Antibody Fv design against a Microviridae nonstructural protein

Target, a nonstructural protein from Microviridae sp.: MKTELYTIYDSVAQVHNKPFHQTNRNVAIRTTADLTNDPTTEVSKNPEHYSLFYLGTYDDTNASLELAEPMEHVLNCTELVQQ

Starting Fv, numbered sequentially along each chain: VH: EVQLVQSGAEVKKPGASVKVSCKASGYTFTSSLMYWVRQAPGQGLEWIGEIYISVNIKNFNEKFKSRATLTVDTSTSTAYLELSSLRSEDTAVYYCARGDFDDYWGQGTLVTVSS VL: DIQMTQSPSSLSASVGDRVTITCKASQNNYYSLAWFQQKPGKAPKGLIYSLNKLESGVPSRFSGSGSGTDFTLTISSLQPEDFATYYCQQKYRAVRTFGQGTKVEIK

Folding the sequences together gives this model.
């Protein structure tokens, strides 16, 4: 089964958070929206500092990793702030 | 095949409202971003706003935020743009578009605002 | 908010020419940039997303590049079907902004 790999970039720390797997892009966006609107997270406190990136695919049947080159900027977390 | 089919042309008087529909087919409607753009005659493209349908998150061009309403009906896979307090400068072709990574556009809806 | 300035506003070219269109943003960053093509009386069509990724079915003669605030759409060998108006687009802090457009005409 192939899954998609994503990170959230912290522009203040200048690091990407640990990659996470998602079934597809829409699920990654939903997860990121949940983080952005959860008042206990750092993302919710400063959404302008955080961005979602797509890294590539991982196939668990053979441990194949196919990277996007360059990684794809998906969205800035400010786009997902609940109004 | 992905299709976005918009409602027909409208003629409105200043001060009225218009509601443009955009019916989607050929993909999972709730899994995508839908956005709206208009184009006045002889002019460029102007973004109105967008909706992340699955999470019901909306973003607007500040110019339209007080007058534009974005809604969806998931049972009919239809998105709606409503623009109120119309003026003659709102005369344009209005497009719905599915983006960002597998772009598809509706055919456009001409809205004419005249006295 | 980001302002997007395209240049030139129009150009004339012949089939087979290399065409370059520039888009300048008012802010320096890594924001996603997209390019769209529009023919008269038709809806826009996406060409390029995420700076340099071709949309499905877009010919390889189209390419995107750039960094910081300066971005370029290149058509390596202009074809008859490429005479159109081209728009750049960027998203910044939940706002989409289009450039004013560049019309590519037959010389």
């Amino acid at each position: 089964m192939k899954t998609e790999l994503y990170t959230i970039y912290d522009s203040v720390a200048q690091v990407h958070n640990k990659p996470f797997h998602q079934t597809n892009r829409n699920v990654a966006i939903r997860t990121t929206a949940d983080l952005t609107n959860d008042p206990t997270t750092e993302v919710s406190k400063n959404p302008e500092h955080y961005s979602l990136f797509y890294l590539g695919t991982y196939d668990d049947t053979n441990a194949s990793l196919e990277l996007a080159e360059p990684m794809e900027h998906v969205l800035n977390c400010t786009e997902l702030v609940q109004q | 095949e992905v299709q976005l089919v918009q409602s027909g042309a409208e003629v409105k008087k200043p001060g009225a409202s218009v509601k443009v529909s955009c019916k989607a087919s050929g993909y999972t409607f709730t899994s995508s971003l839908m956005y709206w753009v208009r184009q006045a005659p002889g002019q460029g493209l102007e973004w109105i706003g967008e909706i992340y349908i699955s999470v019901n998150i909306k973003n607007f061009n500040e110019k339209f935020k007080s007058r534009a309403t974005l809604t969806v009906d998931t049972s009919t896979s239809t998105a709606y743009l409503e623009l109120s307090s119309l003026r003659s400068e709102d005369t344009a072709v209005y497009y719905c578009a599915r983006g960002d990574f597998d772009d598809y556009w509706g055919q456009g809806t001409l809205v004419t605002v005249s006295s | 908010d980001i302002q997007m300035t395209q240049s030139p506003s129009s150009l004339s070219a012949s089939v087979g020419d290399r065409v370059t269109i520039t888009c300048k943003a008012s802010q320096n960053n890594y924001y996603s940039l997209a390019w769209f093509q529009q023919k008269p009386g038709k809806a826009p069509k996406g060409l390029i997303y995420s700076l340099n990724k071709l949309e499905s079915g877009v010919p390889s003669r189209f390419s995107g590049s750039g960094s910081g605030t300066d971005f370029t759409l290149t058509i390596s060998s202009l074809q008859p079907e490429d005479f159109a108006t081209y728009y750049c687009q960027q998203k910044y802090r939940a706002v989409r902004t289009f450039g004013q457009g560049t019309k590519v005409e037959i010389k």

All structures here are computed, and every effect on binding comes from calculation rather than experiment.

1. The starting design is the first reference, and this variant changes it by heavy-chain V55F/light-chain Y30G. Val55, in CDR-H2, packs against target Arg30, while Tyr30, in CDR-L1, rests on target Phe53. The variant is predicted to bind more weakly, and its placement on the target is uncertain. Phenylalanine may crowd the valine's site, or glycine may forfeit useful aromatic packing.

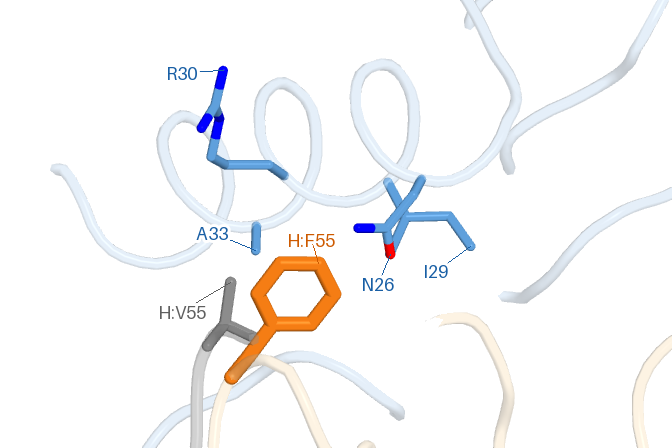
Heavy-chain V55F is shown near target Asn26, Ile29, Arg30 and Ala33, with the old side chain gray, the new one orange and target residues blue. Each close-up shows one of several predicted models, with close polar atoms joined by dashes; a bond that most other predictions lack is treated as absent in the text.

2. Heavy-chain S31Q/I57V is combined with light-chain Y30Q. In the reference, Ser31 of CDR-H1 lies against target Asn26, Ile57 of CDR-H2 against target Leu80, and Tyr30 against target Phe53. This combination underperforms in silico and yields no reliable pose. Shortening the isoleucine and removing the tyrosine ring could both reduce nonpolar contact, though no single substitution can be blamed.

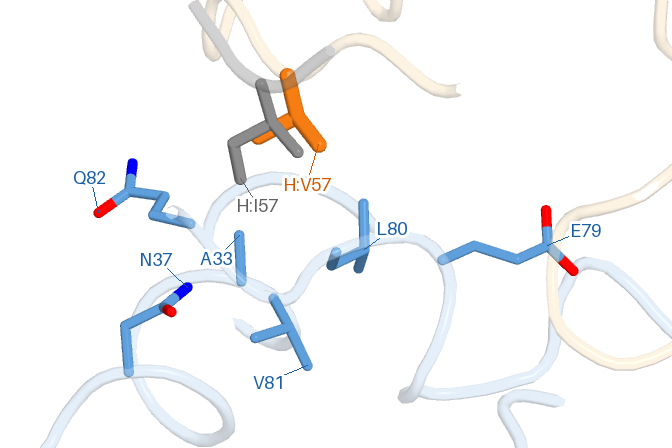
Heavy-chain I57V is shown near target Glu79, Leu80, Val81 and Gln82.

3. Heavy-chain N59V accompanies light-chain Y30G/S32A. Asn59, in CDR-H2, packs on target Glu79 and hydrogen-bonds to its backbone; Tyr30 meets target Phe53, and Ser32 grazes target His73. Predicted binding is weaker, again without a trustworthy pose. A valine side chain cannot supply the asparagine's hydrogen bond. Every variant so far also removes Tyr30, which makes that loss a shared but unproven suspect.

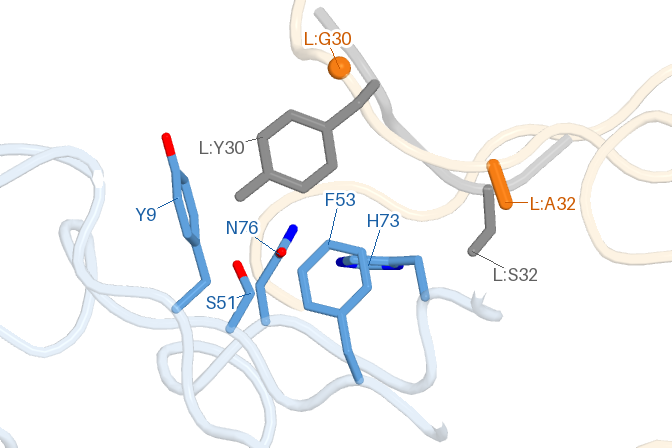
Light-chain Y30G/S32A, laid onto the earlier design's pose, is shown near target Tyr9, Phe53, His73 and Asn76.

4. Heavy-chain N59H alone replaces the amide that bonds to the backbone of target Glu79. The variant underperforms in silico, so the starting design remains the reference. With no dependable pose, the new contacts are unknown. Histidine can also form hydrogen bonds, but its larger ring may suit this spot less well.

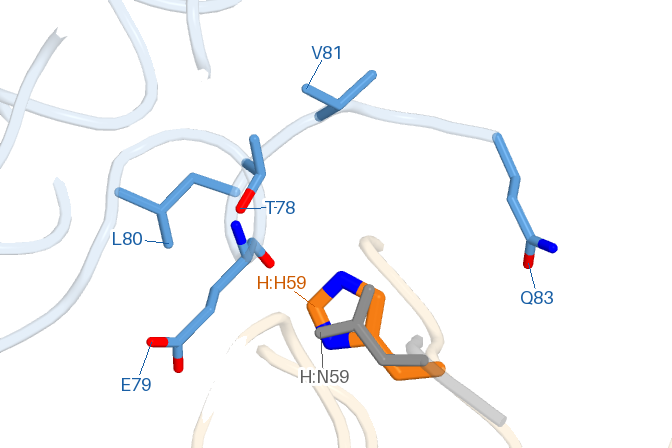
Heavy-chain N59H is shown near target Thr78, Glu79, Leu80 and Val81.

5. Heavy-chain F101D/light-chain A94K puts charges into both CDR3 loops. Phe101 packs against target Arg25 and Val74, and Ala94 against target Glu79. Predicted binding is about the same, and the reference stays. Asp101 sits near the like charge of target Glu72, Lys94 packs on Glu79 without a salt bridge, and heavy-chain Ile57 gains contact with target Gln82. Either the phenylalanine is dispensable or gains and losses cancel.

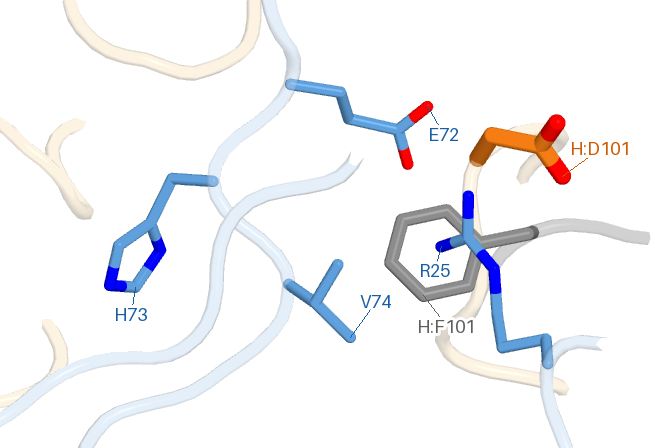
Heavy-chain F101D is shown near target Arg25, Glu72, His73 and Val74.

6. Heavy-chain Y52W is paired with light-chain R93K. Tyr52, in CDR-H2, packs on target Ile29, Leu75 and Leu80 and hydrogen-bonds to target Glu79; Arg93, in CDR-L3, only brushes target Asn76 and Thr78. The pair is predicted to bind more tightly and becomes the reference. Trp52 keeps the same partners and a hydrogen bond, while Lys93 stays marginal. The larger indole plausibly covers the hydrophobic patch better while still offering a donor, although its effect is not isolated.

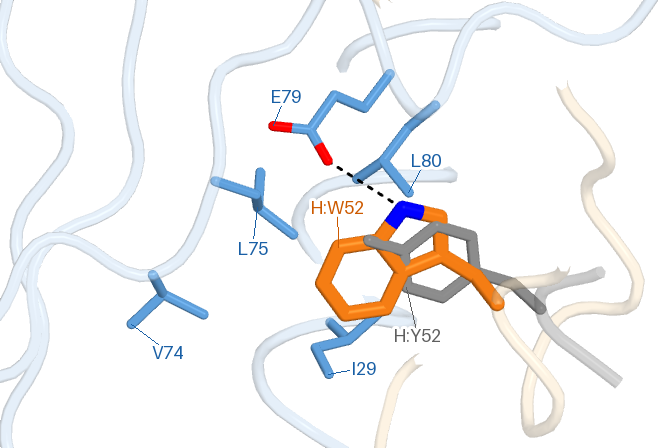
Heavy-chain Y52W is shown near target Ile29, Leu75, Glu79 and Leu80.

7. The next substitutions are light-chain S32T/K53R. Ser32 has no consistent target contact in the current reference, and Lys53, in CDR-L2, leans on Pro70 in a target loop. The variant outperforms in silico, and both changes carry forward. Arg53 retains the packing and adds a hydrogen bond to the Pro70 backbone, while Thr32 lightly touches target His73 and Asn76. The guanidinium's reach or the added methyl group could account for the gain.

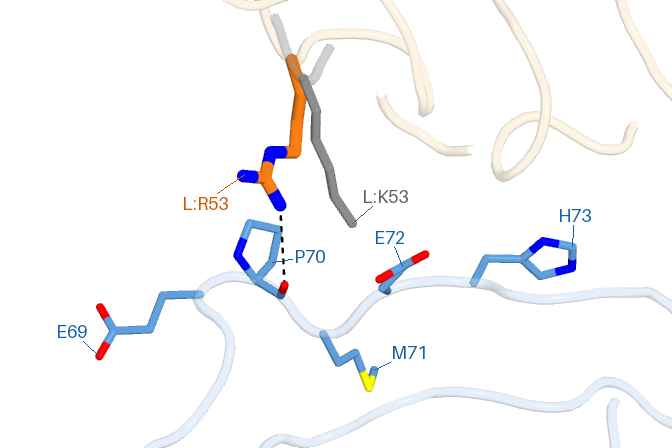
Light-chain K53R is shown near target Glu69, Pro70, Met71 and Glu72.

8. Heavy-chain N59H is now made in the updated reference, where Asn59 still packs on target Glu79 and bonds to its backbone. The variant is predicted to bind more weakly and is set aside. His59 preserves those interactions and even adds a hydrogen bond to the backbone of target Val81, so the contacts do not explain the loss. An extra hydrogen bond does not guarantee a better design.

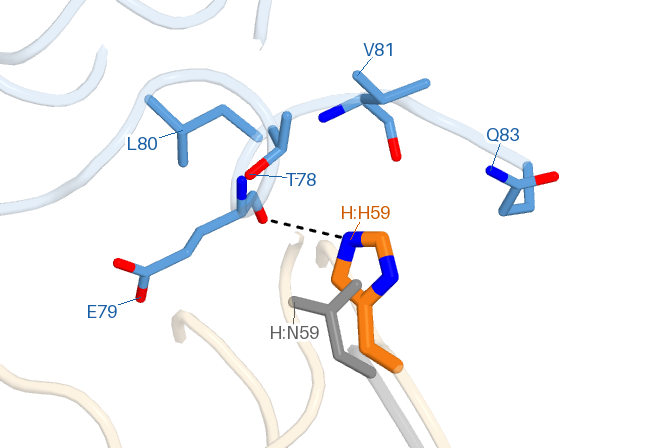
Heavy-chain N59H is shown beside target Glu79 and Val81.

9. Heavy-chain T30S removes a methyl group from a CDR-H1 residue that hydrogen-bonds to target Asn26. There is essentially no change in predicted binding, and threonine is retained. Ser30 forms the bond too, suggesting that the methyl group contributes little in this setting.

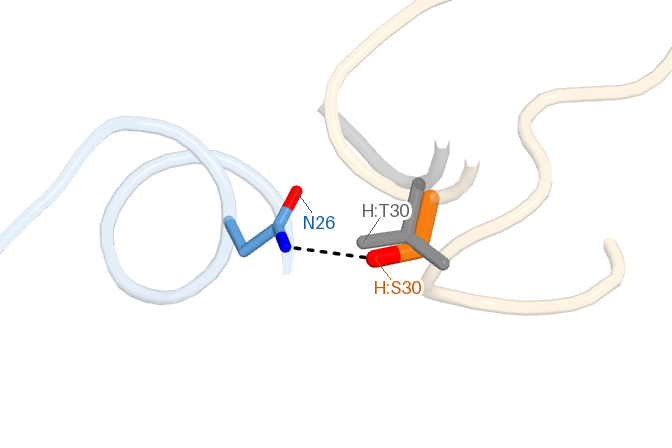
Heavy-chain T30S is shown beside target Asn26.

10. Heavy-chain T30S/S31T swaps two neighbors that both hydrogen-bond to target Asn26, Ser31 doing so through its backbone. The swap underperforms in silico and is dropped. Ser30 now scarcely reaches Asn26, and Thr31 merely packs against it. Heavy-chain Ser54 also loses its packing on Asn26, and Trp52 its packing and hydrogen bond with target Glu79. Because T30S alone is neutral, the branched Thr31, alone or together with Ser30, probably shifts the fit.

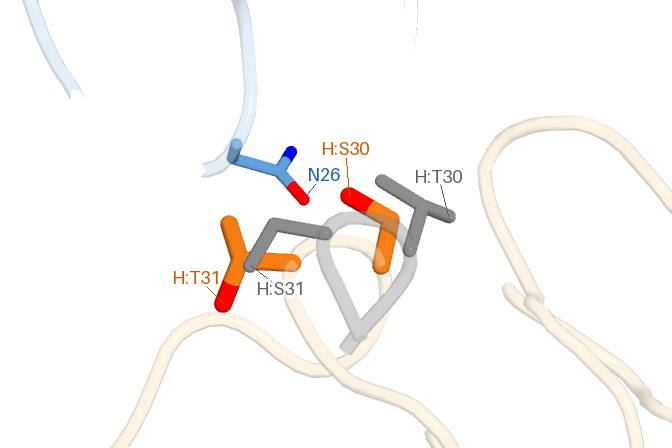
Heavy-chain T30S/S31T is shown beside target Asn26, with the old binder laid onto the new pose.

11. Light-chain N29D turns an amide into a carboxylate in CDR-L1, where Asn29 makes only slight contact with target Asn76. This single substitution is predicted to bind more tightly and enters the reference. Asp29 hydrogen-bonds to Asn76, although light-chain Arg53 loses its bond to the target Pro70 backbone. The likely advantage is that a carboxylate is a stronger acceptor than an amide of nearly the same shape.

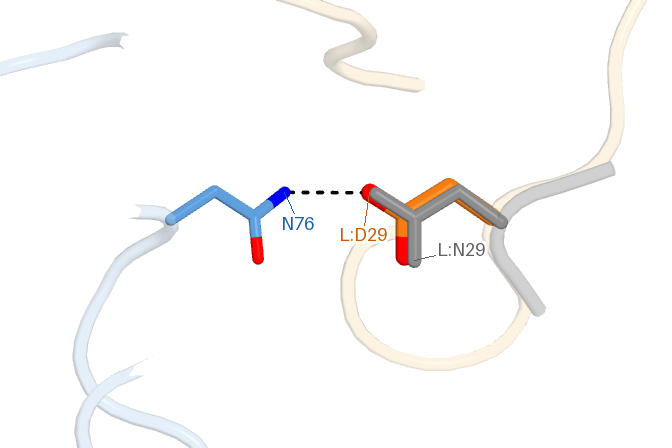
Light-chain N29D is shown beside target Asn76.

12. Heavy-chain F101K replaces the CDR-H3 ring that at this stage rests on target Arg25. The variant outperforms in silico and takes over as the reference. Lys101 packs against target Glu72 and forms a salt bridge with it, while heavy-chain Ile57 loses contact with target Gln82. Charge complementarity is a reasonable explanation. Aspartate in variant 5 offers the opposite charge and brings no gain, though A94K clouds that comparison.

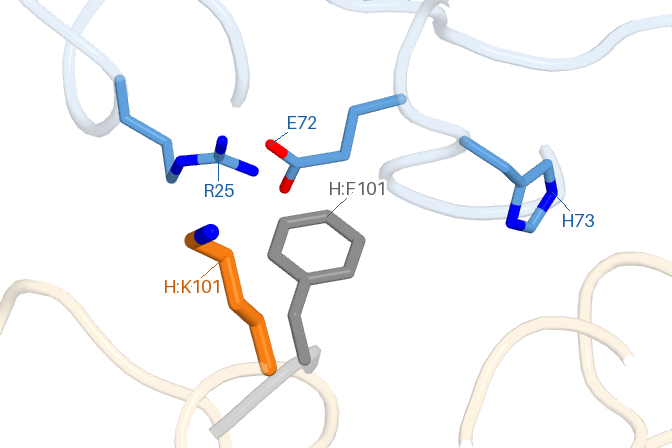
Heavy-chain F101K is shown near target Arg25, Glu72 and His73.

13. Heavy-chain S32R joins light-chain Y31F/R53L. Ser32, in CDR-H1, lacks a stable target contact; Tyr31, in CDR-L1, packs on target Phe53 and His73, and Arg53 on target Pro70. Tighter binding is predicted, and all three enter the reference. Phe31 extends its packing to target Tyr9 and Ser51, Leu53 stays on Pro70, and heavy-chain Ile57 regains target Gln82. However, Arg32 approaches the like charge of target Arg25, and heavy-chain Lys101 loses its salt bridge. Better nonpolar packing may outweigh these costs, but the contributions cannot be separated.

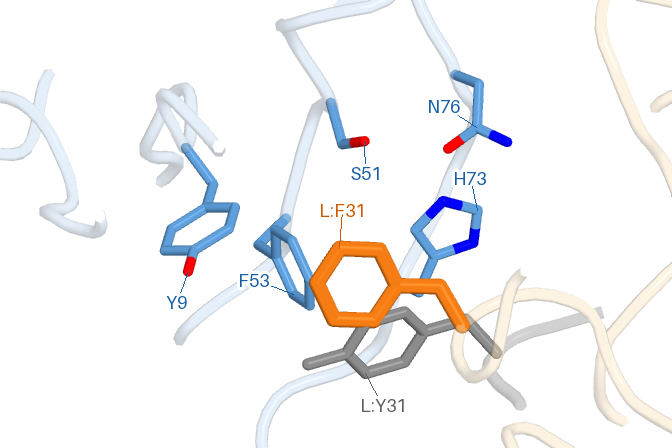
Light-chain Y31F is shown near target Tyr9, Ser51, Phe53 and His73.

14. Light-chain D29T replaces the aspartate that hydrogen-bonds to target Asn76. The variant is predicted to bind more weakly, so Asp29 stays. Thr29 makes no lasting contact with the target. Together with the asparagine result, this suggests that polarity alone is insufficient and that the site prefers a carboxylate's charge and reach.

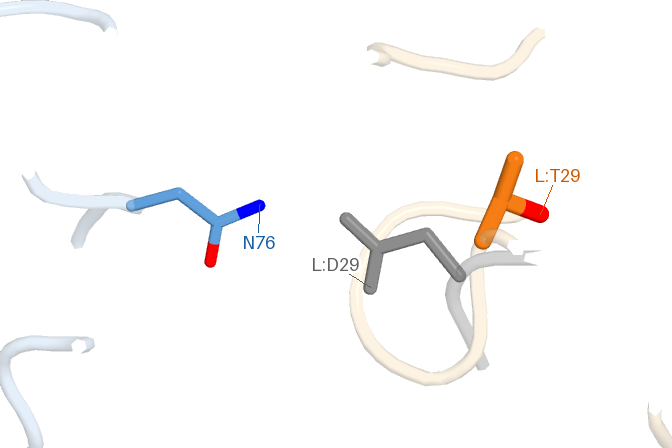
Light-chain D29T is shown beside target Asn76.

15. Heavy-chain S54G/V55I is combined with light-chain L53V. In CDR-H2, Ser54 packs on target Asn26 and Val55 on target Ile29 and Arg30, all in one helix; Leu53 contacts target Pro70. The combination underperforms in silico, leaving the reference unchanged. Ile55 and Val53 keep the same partners, but Gly54 hardly touches Asn26, and heavy-chain Trp52 no longer packs on target Glu79. A looser fit of CDR-H2 is one possible cause.

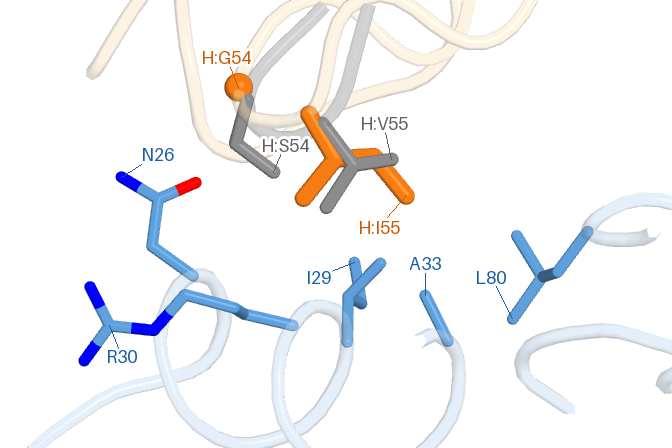
Heavy-chain S54G/V55I is shown near target Asn26, Ile29, Arg30 and Ala33.

16. Heavy-chain I57V accompanies light-chain D29N/K91V. Ile57 packs on target Leu80 and Gln82, Asp29 bonds to target Asn76, and Lys91, in CDR-L3, packs on and forms a salt bridge with target Glu79. The variant is predicted to bind far more weakly and is not kept. Val57 retains its partners, but Asn29 only skims Asn76, Val91 offers packing without charge, and light-chain Ala94 loses Glu79. A new salt bridge from light-chain Arg96 to Glu79 and packing of heavy-chain Val55 on target Ala33 do not compensate. Reversing N29D probably contributes, and losing the lysine may deepen the drop.

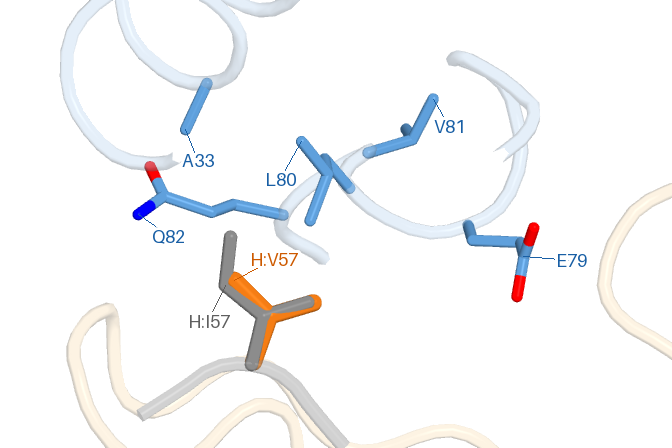
Heavy-chain I57V is shown near target Glu79, Leu80 and Gln82.

The best design is variant 13, which has a confidently modelled interface and is predicted to bind far more tightly than the start. It carries heavy-chain S32R/Y52W/F101K and light-chain N29D/Y31F/S32T/K53L/R93K.

Final sequence: VH: EVQLVQSGAEVKKPGASVKVSCKASGYTFTSRLMYWVRQAPGQGLEWIGEIWISVNIKNFNEKFKSRATLTVDTSTSTAYLELSSLRSEDTAVYYCARGDKDDYWGQGTLVTVSS VL: DIQMTQSPSSLSASVGDRVTITCKASQNDYFTLAWFQQKPGKAPKGLIYSLNLLESGVPSRFSGSGSGTDFTLTISSLQPEDFATYYCQQKYKAVRTFGQGTKVEIK

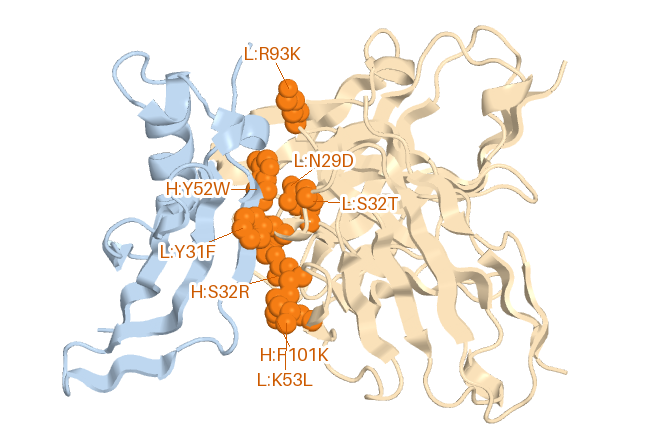
The final complex is shown with the target pale blue, the binder pale orange and side chains that differ from the start as orange spheres.

Against this target, the predictions favor two nonpolar anchors. Heavy-chain Trp52 covers target Ile29, Leu75 and Leu80, supported by aliphatic Val55 and Ile57. Light-chain Phe31 covers the strand surface around target Tyr9, Phe53 and His73, with Leu53 on target Pro70. These preferences come from combined substitutions, so individual credit remains uncertain.

Target Glu79 is the polar center, met by the light-chain Lys91 salt bridge and hydrogen bonds from heavy-chain Trp52 and Asn59. Small hydroxyl-bearing residues at heavy-chain 30, 31 and 54 suit target Asn26. Single substitutions most clearly support aspartate at light-chain 29, facing target Asn76, and lysine at heavy-chain 101, facing target Glu72, even though the final model retains only that lysine's packing.

The predictions disfavor histidine at heavy-chain 59 and threonine or asparagine at light-chain 29. More tentatively, they argue against enlarging heavy-chain Ser31 or Val55, trimming heavy-chain Ser54 or Ile57, and removing light-chain Tyr30 or the charge of light-chain Lys91.